# Mutating a nanobody against AlpA

The binder covers a largely helical surface of AlpA, a putative DNA-binding transcriptional regulator from Hyphomicrobiales. Aromatic and leucine side chains mix there with charged ones. All structures and binding outcomes here are computed, not measured.

Target sequence: MNYHPELPASGFVTPQWVKRRYSISNSTMYSWLAQDYLPKTYRVGPRAVRFRVEDIREFEAKLLSAGKEG

Starting nanobody: QVQLQQSGGGLVQAGGSLRLSCAASGRTDSANVVGWFRQAPGKEREFVGGILLFSSGTTYADSVRGRFTISRDDAKATVYLQMNSLKPEDTAVYYCATVEGLPVLAKLEEYDIWGQGTQVTVSS

Here is the predicted structure of the unmutated complex.
């Protein structure tokens, strides 16, 4: 409840950051990735992926785009 | 589960102000958003404004922008809708809502958990 990590100004964030930011489980996060609901990840190692901060910022801005159809 | 308890409605003259409260209880850690909606008699429920709890980002329907403000008190797990410069057309039942997920704030159908509603009546 107190620990929504802040979005950095630039760079990348980890899957753990995303799970903490949105209070979601690992399975939920990967389900949303498979549905293209979350921004794409970038592979940075054999078992390491990251999210671009700019993509997270755009995703969150879309949640605020209420009533702007047109 | 998250439950929402509303308070703060009532009767007010045009030009007046009211503050609505939406207090969350239960598993509040899983709620990422609060949306405010209203329904006037004979009309469909419409979006008023909403807040992303992880960033405090807000957005408002055009009809209330500049007059209504959403704020929060995390210690009380409560979100407020401050309504200023009220007009008779603001008369409606107001609902707060949330969901375990990340909805587009204005999309009514994406919310699963609703407060009980509070009547706001603005007389001329």
């Amino acid at each position: 409840m107190n620990y929504h990590p802040e979005l950095p100004a630039s760079g990348f964030v980890t899957p753990q950051w995303v799970k903490r930011r949105y209070s979601i489980s690992n399975s939920t996060m990967y389900s949303w990735l498979a549905q293209d609901y979350l921004p794409k990840t970038y592979r940075v190692g054999p078992r390491a992926v990251r999210f671009r901060v700019e993509d997270i910022r755009e995703f969150e801005a879309k949640l605020l785009s209420a009533g702007k159809e047109g | 589960q998250v439950q929402l308890q509303q308070s703060g409605g009532g009767l007010v003259q045009a030009g007046g102000s009211l503050r609505l409260s939406c207090a969350a209880s239960g598993r509040t850690d899983s709620a990422n958003v609060v949306g405010w909606f209203r329904q006037a008699p004979g009309k469909e429920r419409e979006f008023v404004g909403g807040i992303l709890l992880f960033s405090s980002g807000t957005t408002y329907a055009d009809s209330v922008r500049g007059r209504f403000t959403i704020s929060r008190d995390d210690a009380k797990a409560t979100v407020y809708l401050q309504m200023n410069s009220l007009k008779p057309e603001d008369t409606a039942v107001y609902y707060c809502a949330t969901v375990e997920g990340l909805p587009v704030l204005a999309k009514l159908e994406e919310y699963d958990i609703w407060g009980q509603g509070t009547q706001v009546t603005v007389s001329s």

Numbering runs sequentially along each chain, not by an antibody scheme. Every mutation is in the binder, and each mutant is built from and compared with the template, the best design so far.

## p.Ser30Gly

Ser30, in CDR1, grazes target Ser23. Is p.Ser30Gly expected to enhance or reduce affinity?

Prediction: Expected to enhance it. Gly30 forms a backbone-to-backbone hydrogen bond with target Ser23, perhaps helped by glycine's flexibility. Binder Asp29 loses its bond to that serine, and binder Leu102 stops packing on target Tyr37. This mutant becomes the template.

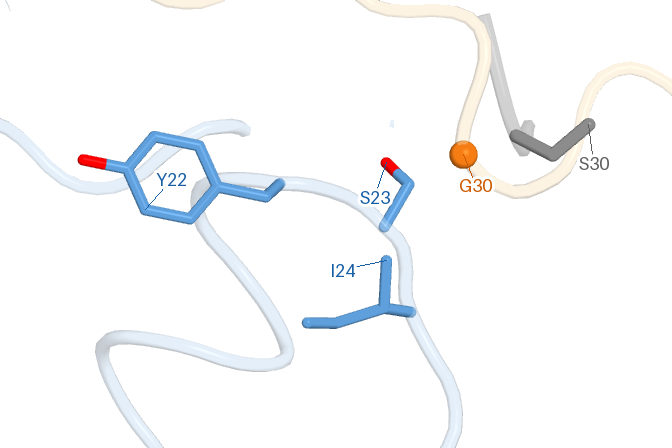
p.Ser30Gly near target Ser23, with the old side chain gray, the new residue orange and the target blue. Throughout, dashed lines are the polar contacts of just the one model drawn; the text counts only contacts that most of the models share.

## p.Phe54Gln, p.Val104Ser

Phe54, in CDR2, packs against target His4, Arg21, Tyr22 and Glu60, and its backbone hydrogen-bonds to Arg21. Val104, in CDR3, brushes target Lys62, Leu63 and Ser65. Would these mutations be a step backward?

Prediction: Yes, modelled binding worsens sharply. No reliable complex emerges. Losing the well-packed ring is a plausible cause, though neither mutation is isolated.

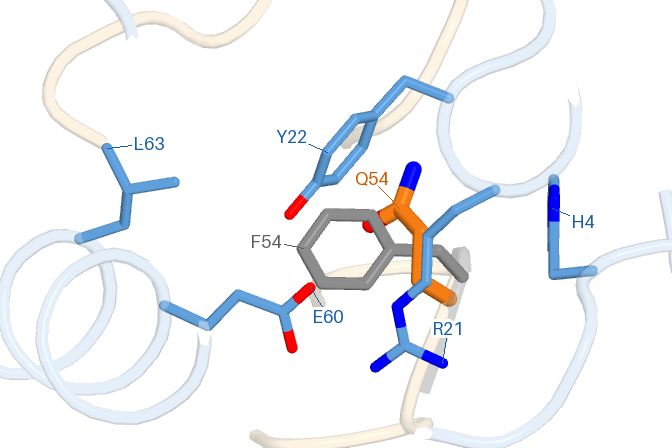
p.Phe54Gln with target His4, Arg21, Tyr22 and Glu60.

## p.Leu52Ile, p.Leu53Arg, p.Phe54Ser, p.Leu102Phe

In CDR2, Leu52 rests on target Leu63 and Leu64, while Leu53 grazes target His4 beside the well-packed Phe54. Leu102, in CDR3, contacts target Tyr22, Trp32, Phe59 and Leu63, and bonds to Tyr37 through its backbone. Does this set tighten or loosen the modelled complex?

Prediction: It loosens it greatly. The binder's placement becomes uncertain, possibly because several hydrophobic contacts are reshaped at once.

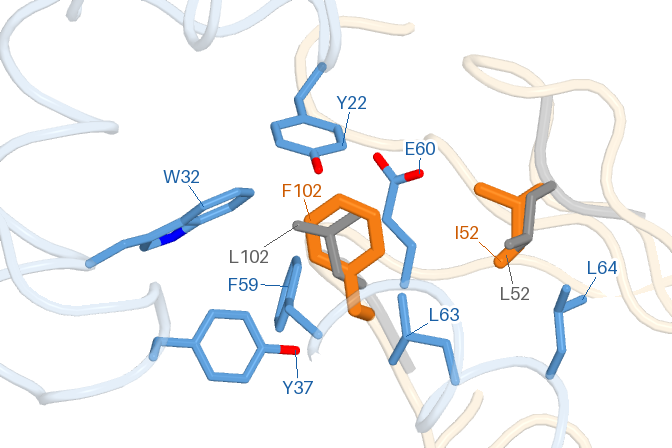
p.Leu102Phe and p.Leu52Ile with target Tyr22, Trp32, Phe59, Leu63 and Leu64.

## p.Val104Arg

Val104 lies lightly against target Lys62, Leu63 and Ser65. Does p.Val104Arg reduce predicted affinity?

Prediction: Yes, it reduces it. Arg104 packs on target Ala66 instead, which does not explain the decline.

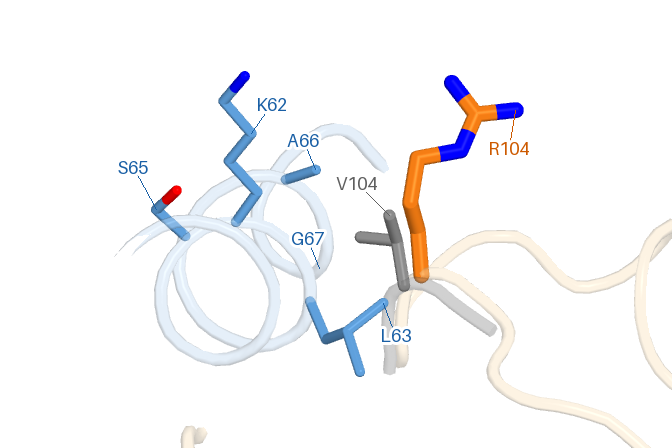
p.Val104Arg with target Lys62, Leu63, Ser65 and Ala66.

## p.Val104Asp

The same lightly touching valine becomes aspartate. How does this mutant compare with the template?

Prediction: It probably underperforms by a wide margin. The binder shifts, and Asp104 only grazes target Ala66. Backbone bonds from binder Gly30 to target Ser23 and binder Leu105 to target Leu63 vanish, as does binder Ala106's packing on Ala66. Binder Thr59 meets target Gly67, but binder Arg65 nears the like-charged target Lys68. The short carboxylate may disturb how CDR3 sits.

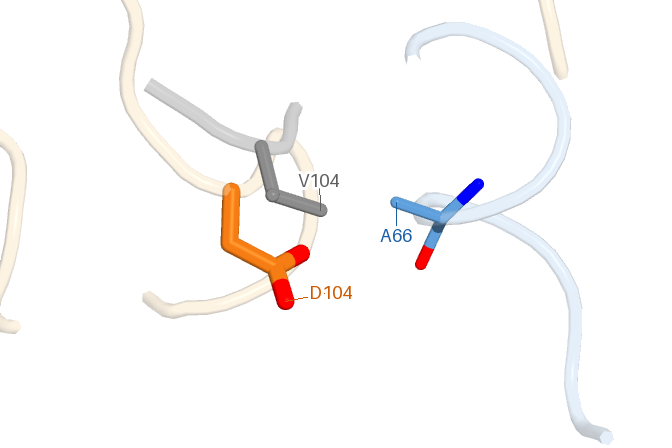
p.Val104Asp with target Ala66, the old binder overlaid on the new pose.

## p.Asn32Gly, p.Leu52Ile, p.Phe54Ile, p.Leu105Lys

Asn32, in CDR1, packs on target Tyr22 and hydrogen-bonds to its backbone. Leu52 and Phe54 supply CDR2 packing, and Leu105 shares a backbone bond with target Leu63. What is the expected binding outcome?

Prediction: Probably greatly diminished binding. No dependable pose is found. With all three loops altered, the cause cannot be singled out.

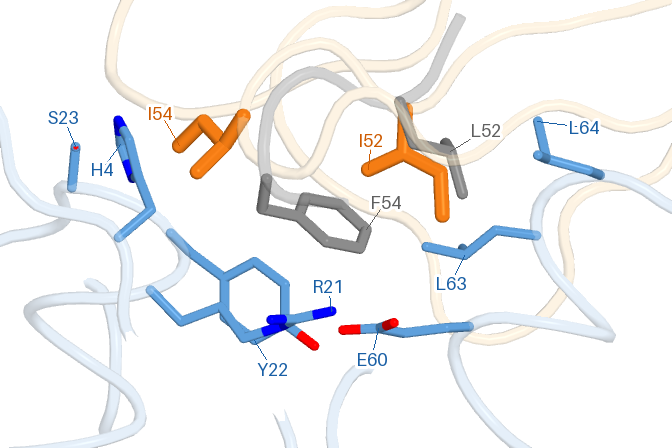
p.Phe54Ile and p.Leu52Ile with target Arg21, Tyr22, Leu63 and Leu64.

## p.Ser55Asp, p.Gly57Ser, p.Gly101Arg, p.Pro103Val

All four residues touch the target only faintly: Ser55 at Arg21, Gly57 at Leu64, Gly101 at Trp32 and Tyr37, and Pro103 at Tyr37 and Leu63. Are these mutations expected to enhance or reduce affinity?

Prediction: Expected to enhance it. Ser57 packs on target Leu64 and Arg101 on target Trp32 and Tyr37, while Val103 grazes Leu63. Arginine's long chain and flat tip suit aromatic rings. The added packing may outweigh Asp55's closeness to the like-charged target Glu60 and the lost backbone bonds of binder Gly30 and Leu102. All four enter the template.

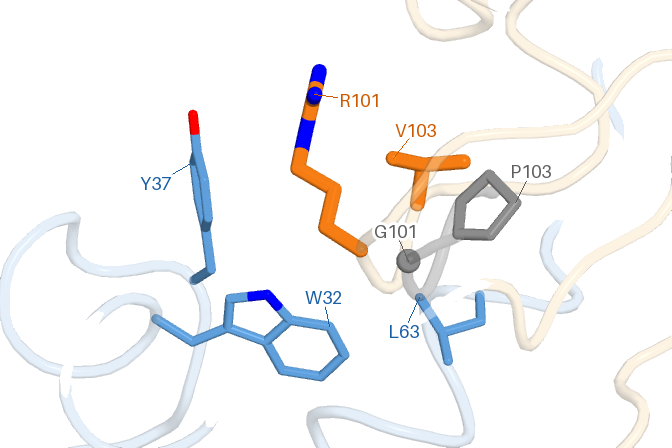
p.Gly101Arg and p.Pro103Val with target Trp32, Tyr37 and Leu63.

## p.Phe54Ala, p.Leu102Tyr

Phe54 now also reaches target Leu63, and Leu102 sits among target Tyr22, Trp32, Phe59 and Leu63. Would this pair be a step backward?

Prediction: Yes, modelled binding worsens severely. The complex cannot be placed with confidence. Alanine may leave a gap, tyrosine may crowd its site, or both.

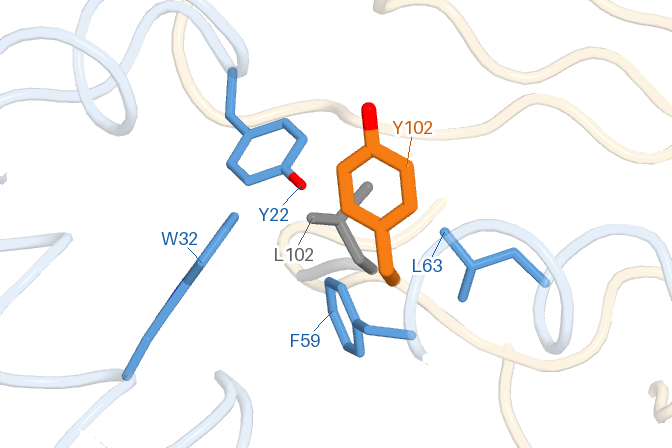
p.Leu102Tyr, overlaid on the earlier pose, with target Tyr22, Trp32, Phe59 and Leu63.

## p.Asn32Ile, p.Thr58Ala, p.Val104Glu, p.Leu108Pro

Asn32 bonds to target Tyr22, Thr58 grazes target Leu64, Val104 brushes target Lys62, Leu63 and Ser65, and Leu108 has no lasting contact. Does this set tighten or loosen the modelled complex?

Prediction: Neither; it holds about as well. Glu104 forms a salt bridge with target Lys62, Ile32 packs on target Trp32, and binder Phe47 meets target Ala66. Ala58 and Pro108 add no contacts, and binder Asp55 leaves target Glu60. Losing Asn32's bond and Phe54's packing on target His4 and Leu63 may offset the gains. The template stays.

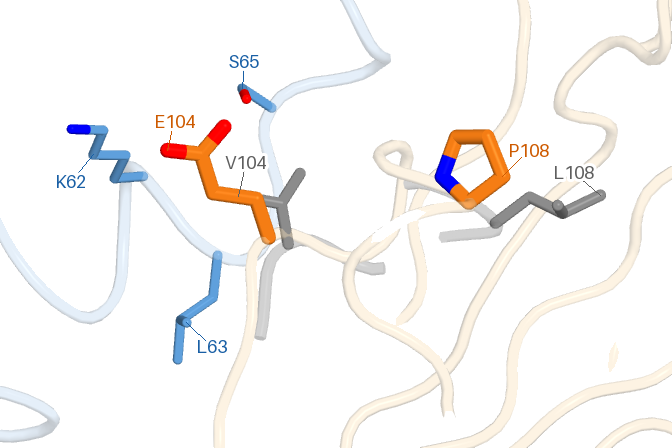
p.Val104Glu and p.Leu108Pro with target Lys62, Leu63 and Ser65.

## p.Ser57Gly, p.Arg101Gly

Ser57 packs on target Leu64, and Arg101 on target Trp32 and Tyr37. Does restoring both glycines reduce predicted affinity?

Prediction: Yes, it reduces it. Both contacts fade, although binder Gly30 regains its bond to target Ser23. At least one of these side chains appears useful.

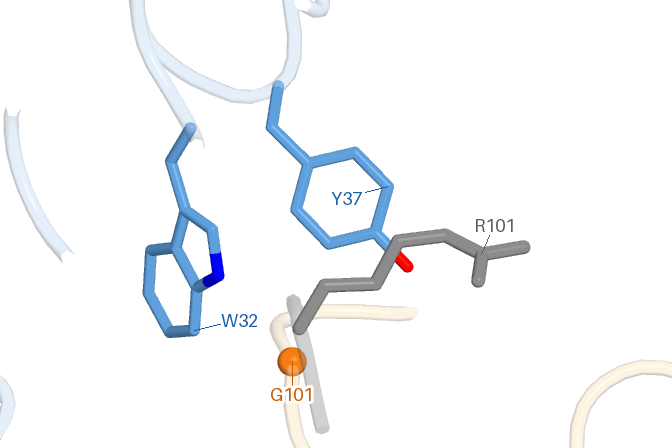
p.Arg101Gly with target Trp32 and Tyr37.

## p.Ser57His

Ser57 rests against target Leu64. How does p.Ser57His compare with the template?

Prediction: It probably matches it. Histidine packs on the same leucine, so the extra bulk seems to add nothing. Serine stays.

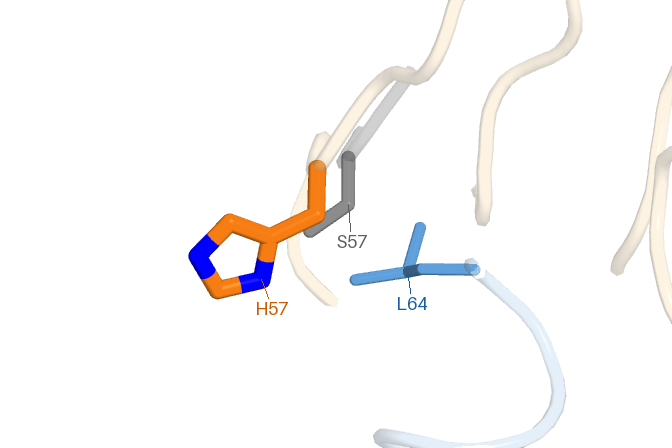
p.Ser57His with target Leu64.

## p.Ala31Ile, p.Val104Lys

Ala31, in CDR1, has no steady contact, and Val104 skims target Lys62, Leu63 and Ser65. What is the expected binding outcome?

Prediction: Probably improved binding. Ile31 still lacks a steady contact and Lys104 only grazes target Lys62 and Leu63, but binder Gly30 recovers its bond to target Ser23. The effect may be indirect, and neither mutation can be credited alone. Both enter the template.

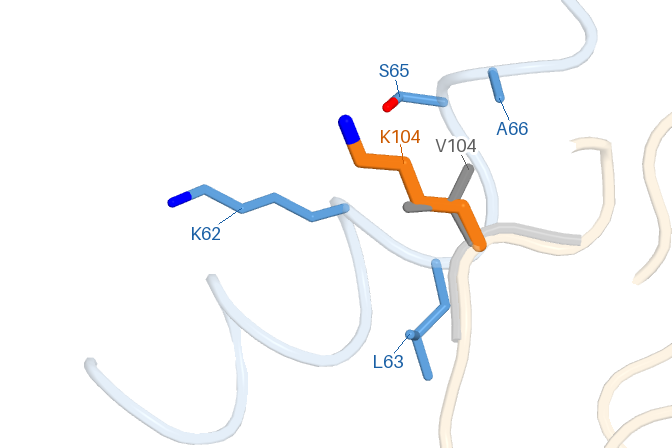
p.Val104Lys with target Lys62, Leu63, Ser65 and Ala66.

## p.Asp29Tyr, p.Phe54Gly, p.Arg101Lys, p.Leu102Tyr

Asp29 grazes target Ser23, and Arg101 now packs on target Tyr37 alone. Phe54 and Leu102 both contact target Tyr22 and Leu63, among others. Are these mutations expected to enhance or reduce affinity?

Prediction: Expected to reduce it greatly. No trustworthy pose results, plausibly because both broadly packed residues change again.

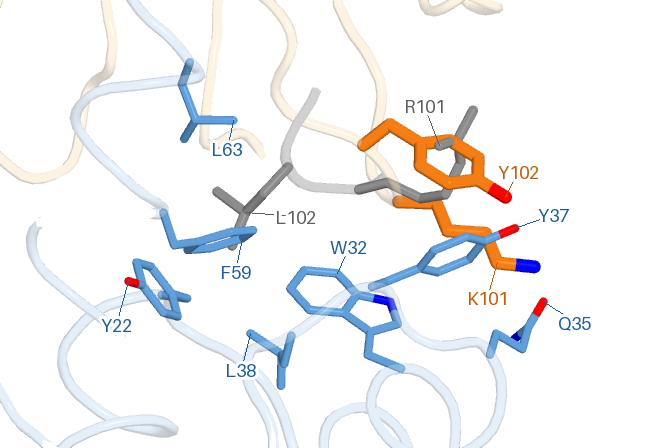
p.Leu102Tyr and p.Arg101Lys, overlaid on the earlier pose, with target Tyr22, Trp32, Tyr37 and Phe59.

## p.Gly30Ser, p.Asp55Ser, p.Arg101Gly, p.Ala106Gly

Gly30 bonds to target Ser23, Asp55 lies near target Glu60, Arg101 packs on target Tyr37, and Ala106 on target Ala66. Would this set be a step backward?

Prediction: Yes, modelled binding worsens greatly. Ser30, Ser55 and Gly101 merely graze the target. Backbone bonds form from binder Asp29, Phe54, Leu102 and Gly106 to target Ser23, Arg21, Tyr37 and Ser65, respectively, but apparently cannot replace what is lost.

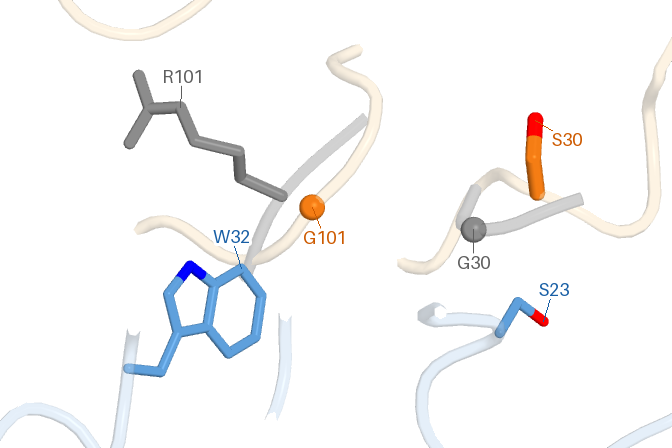
p.Gly30Ser and p.Arg101Gly with target Ser23 and Trp32, the old binder overlaid on the new pose.

## p.Asp55Ser, p.Arg101Gly

Asp55 sits near target Glu60, and Arg101 against target Tyr37. Does changing just these two tighten or loosen the modelled complex?

Prediction: It loosens it greatly. Ser55 grazes target Arg21, and Gly101 target Trp32 and Tyr37. Removing a like-charge pairing would ordinarily help, so suspicion falls on the lost arginine, although Asp55 may contribute in a way its contacts do not show.

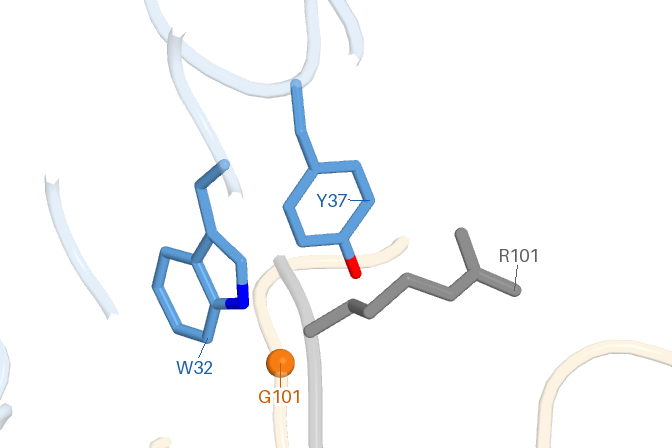
p.Arg101Gly with target Trp32 and Tyr37.

## p.Ser57Leu

Ser57 still packs on target Leu64. Does p.Ser57Leu reduce predicted affinity?

Prediction: No, it leaves it about as is. Leucine keeps the contact, as histidine does, suggesting a tolerant position. Serine stays.

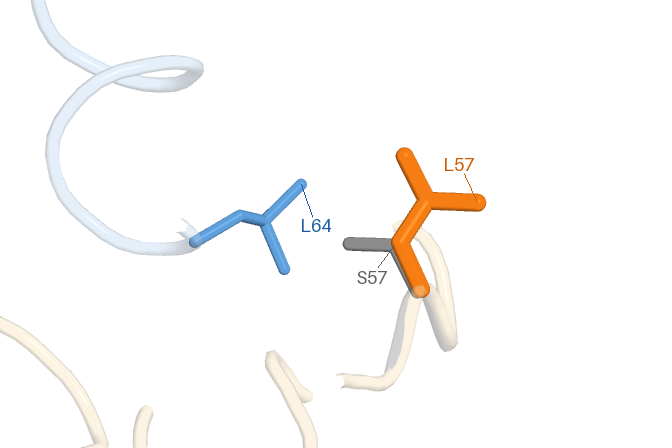
p.Ser57Leu with target Leu64.

## p.Gly30Asn, p.Phe54Glu, p.Asp55Glu, p.Leu105Val

Gly30 and Leu105 share backbone bonds with target Ser23 and Leu63, respectively. Phe54 packs on a patch including target Glu60, with Asp55 nearby. How does this mutant compare with the template?

Prediction: It probably underperforms by far. The model settles on no convincing pose. Swapping a ring for an acid beside target Glu60 could cost packing and add repulsion, though the other mutations may contribute.

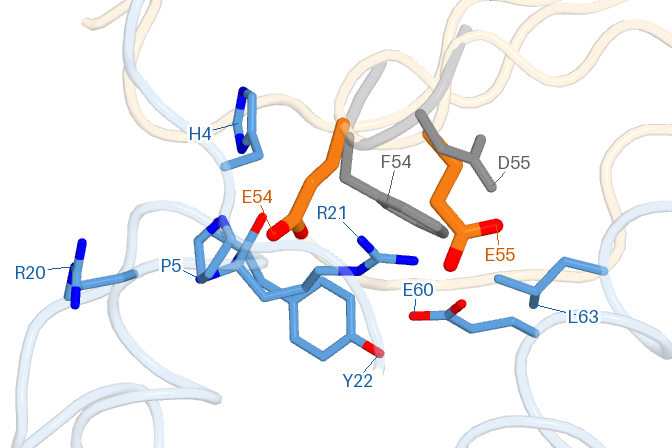
p.Phe54Glu and p.Asp55Glu, overlaid on the earlier pose, with target Arg21, Tyr22 and Glu60.

## The resulting design

The best design carries p.Ser30Gly, p.Ala31Ile, p.Ser55Asp, p.Gly57Ser, p.Gly101Arg, p.Pro103Val and p.Val104Lys. It is predicted to bind far better than the starting nanobody, with a confidently modelled interface.

Final sequence: QVQLQQSGGGLVQAGGSLRLSCAASGRTDGINVVGWFRQAPGKEREFVGGILLFDSSTTYADSVRGRFTISRDDAKATVYLQMNSLKPEDTAVYYCATVERLVKLAKLEEYDIWGQGTQVTVSS

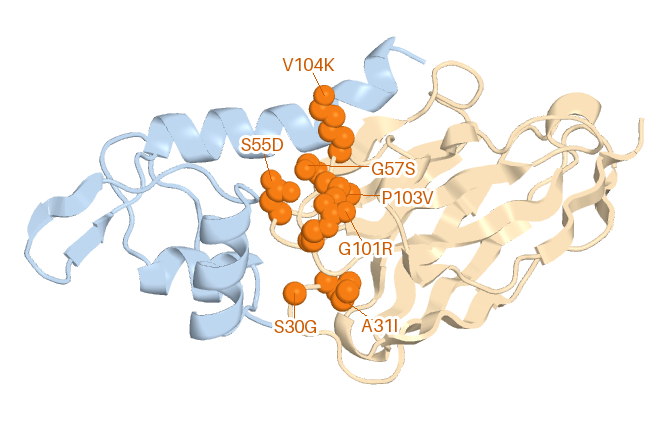
The whole final complex, with the target pale blue, the binder pale orange and side chains that differ from the start as orange spheres.

## What this target wants

The predictions favor a hydrophobic core of binder Phe54 and Leu102, both against target Tyr22 and Leu63, supported by binder Leu52 on target Leu63 and Leu64. Every mutant replacing Phe54 loses a reliable pose, although Phe54 never changes alone, and Leu52 and Leu102 change only alongside it.

Around this core, they favor glycine at binder position 30 for the backbone bond to target Ser23, and Arg101's long side chain against target Tyr37, with Asp55 retained. Binder Leu105 and Ala106 hold target Leu63 and Ala66. At binder position 57, serine, histidine and leucine serve about equally.

Binder position 104 follows no simple charge rule: lysine appears in an improved mutant and glutamate in a neutral one, while arginine and especially aspartate each weaken predicted binding. The predictions advise against those two, against replacing Phe54, and against trading side-chain packing for extra backbone hydrogen bonds.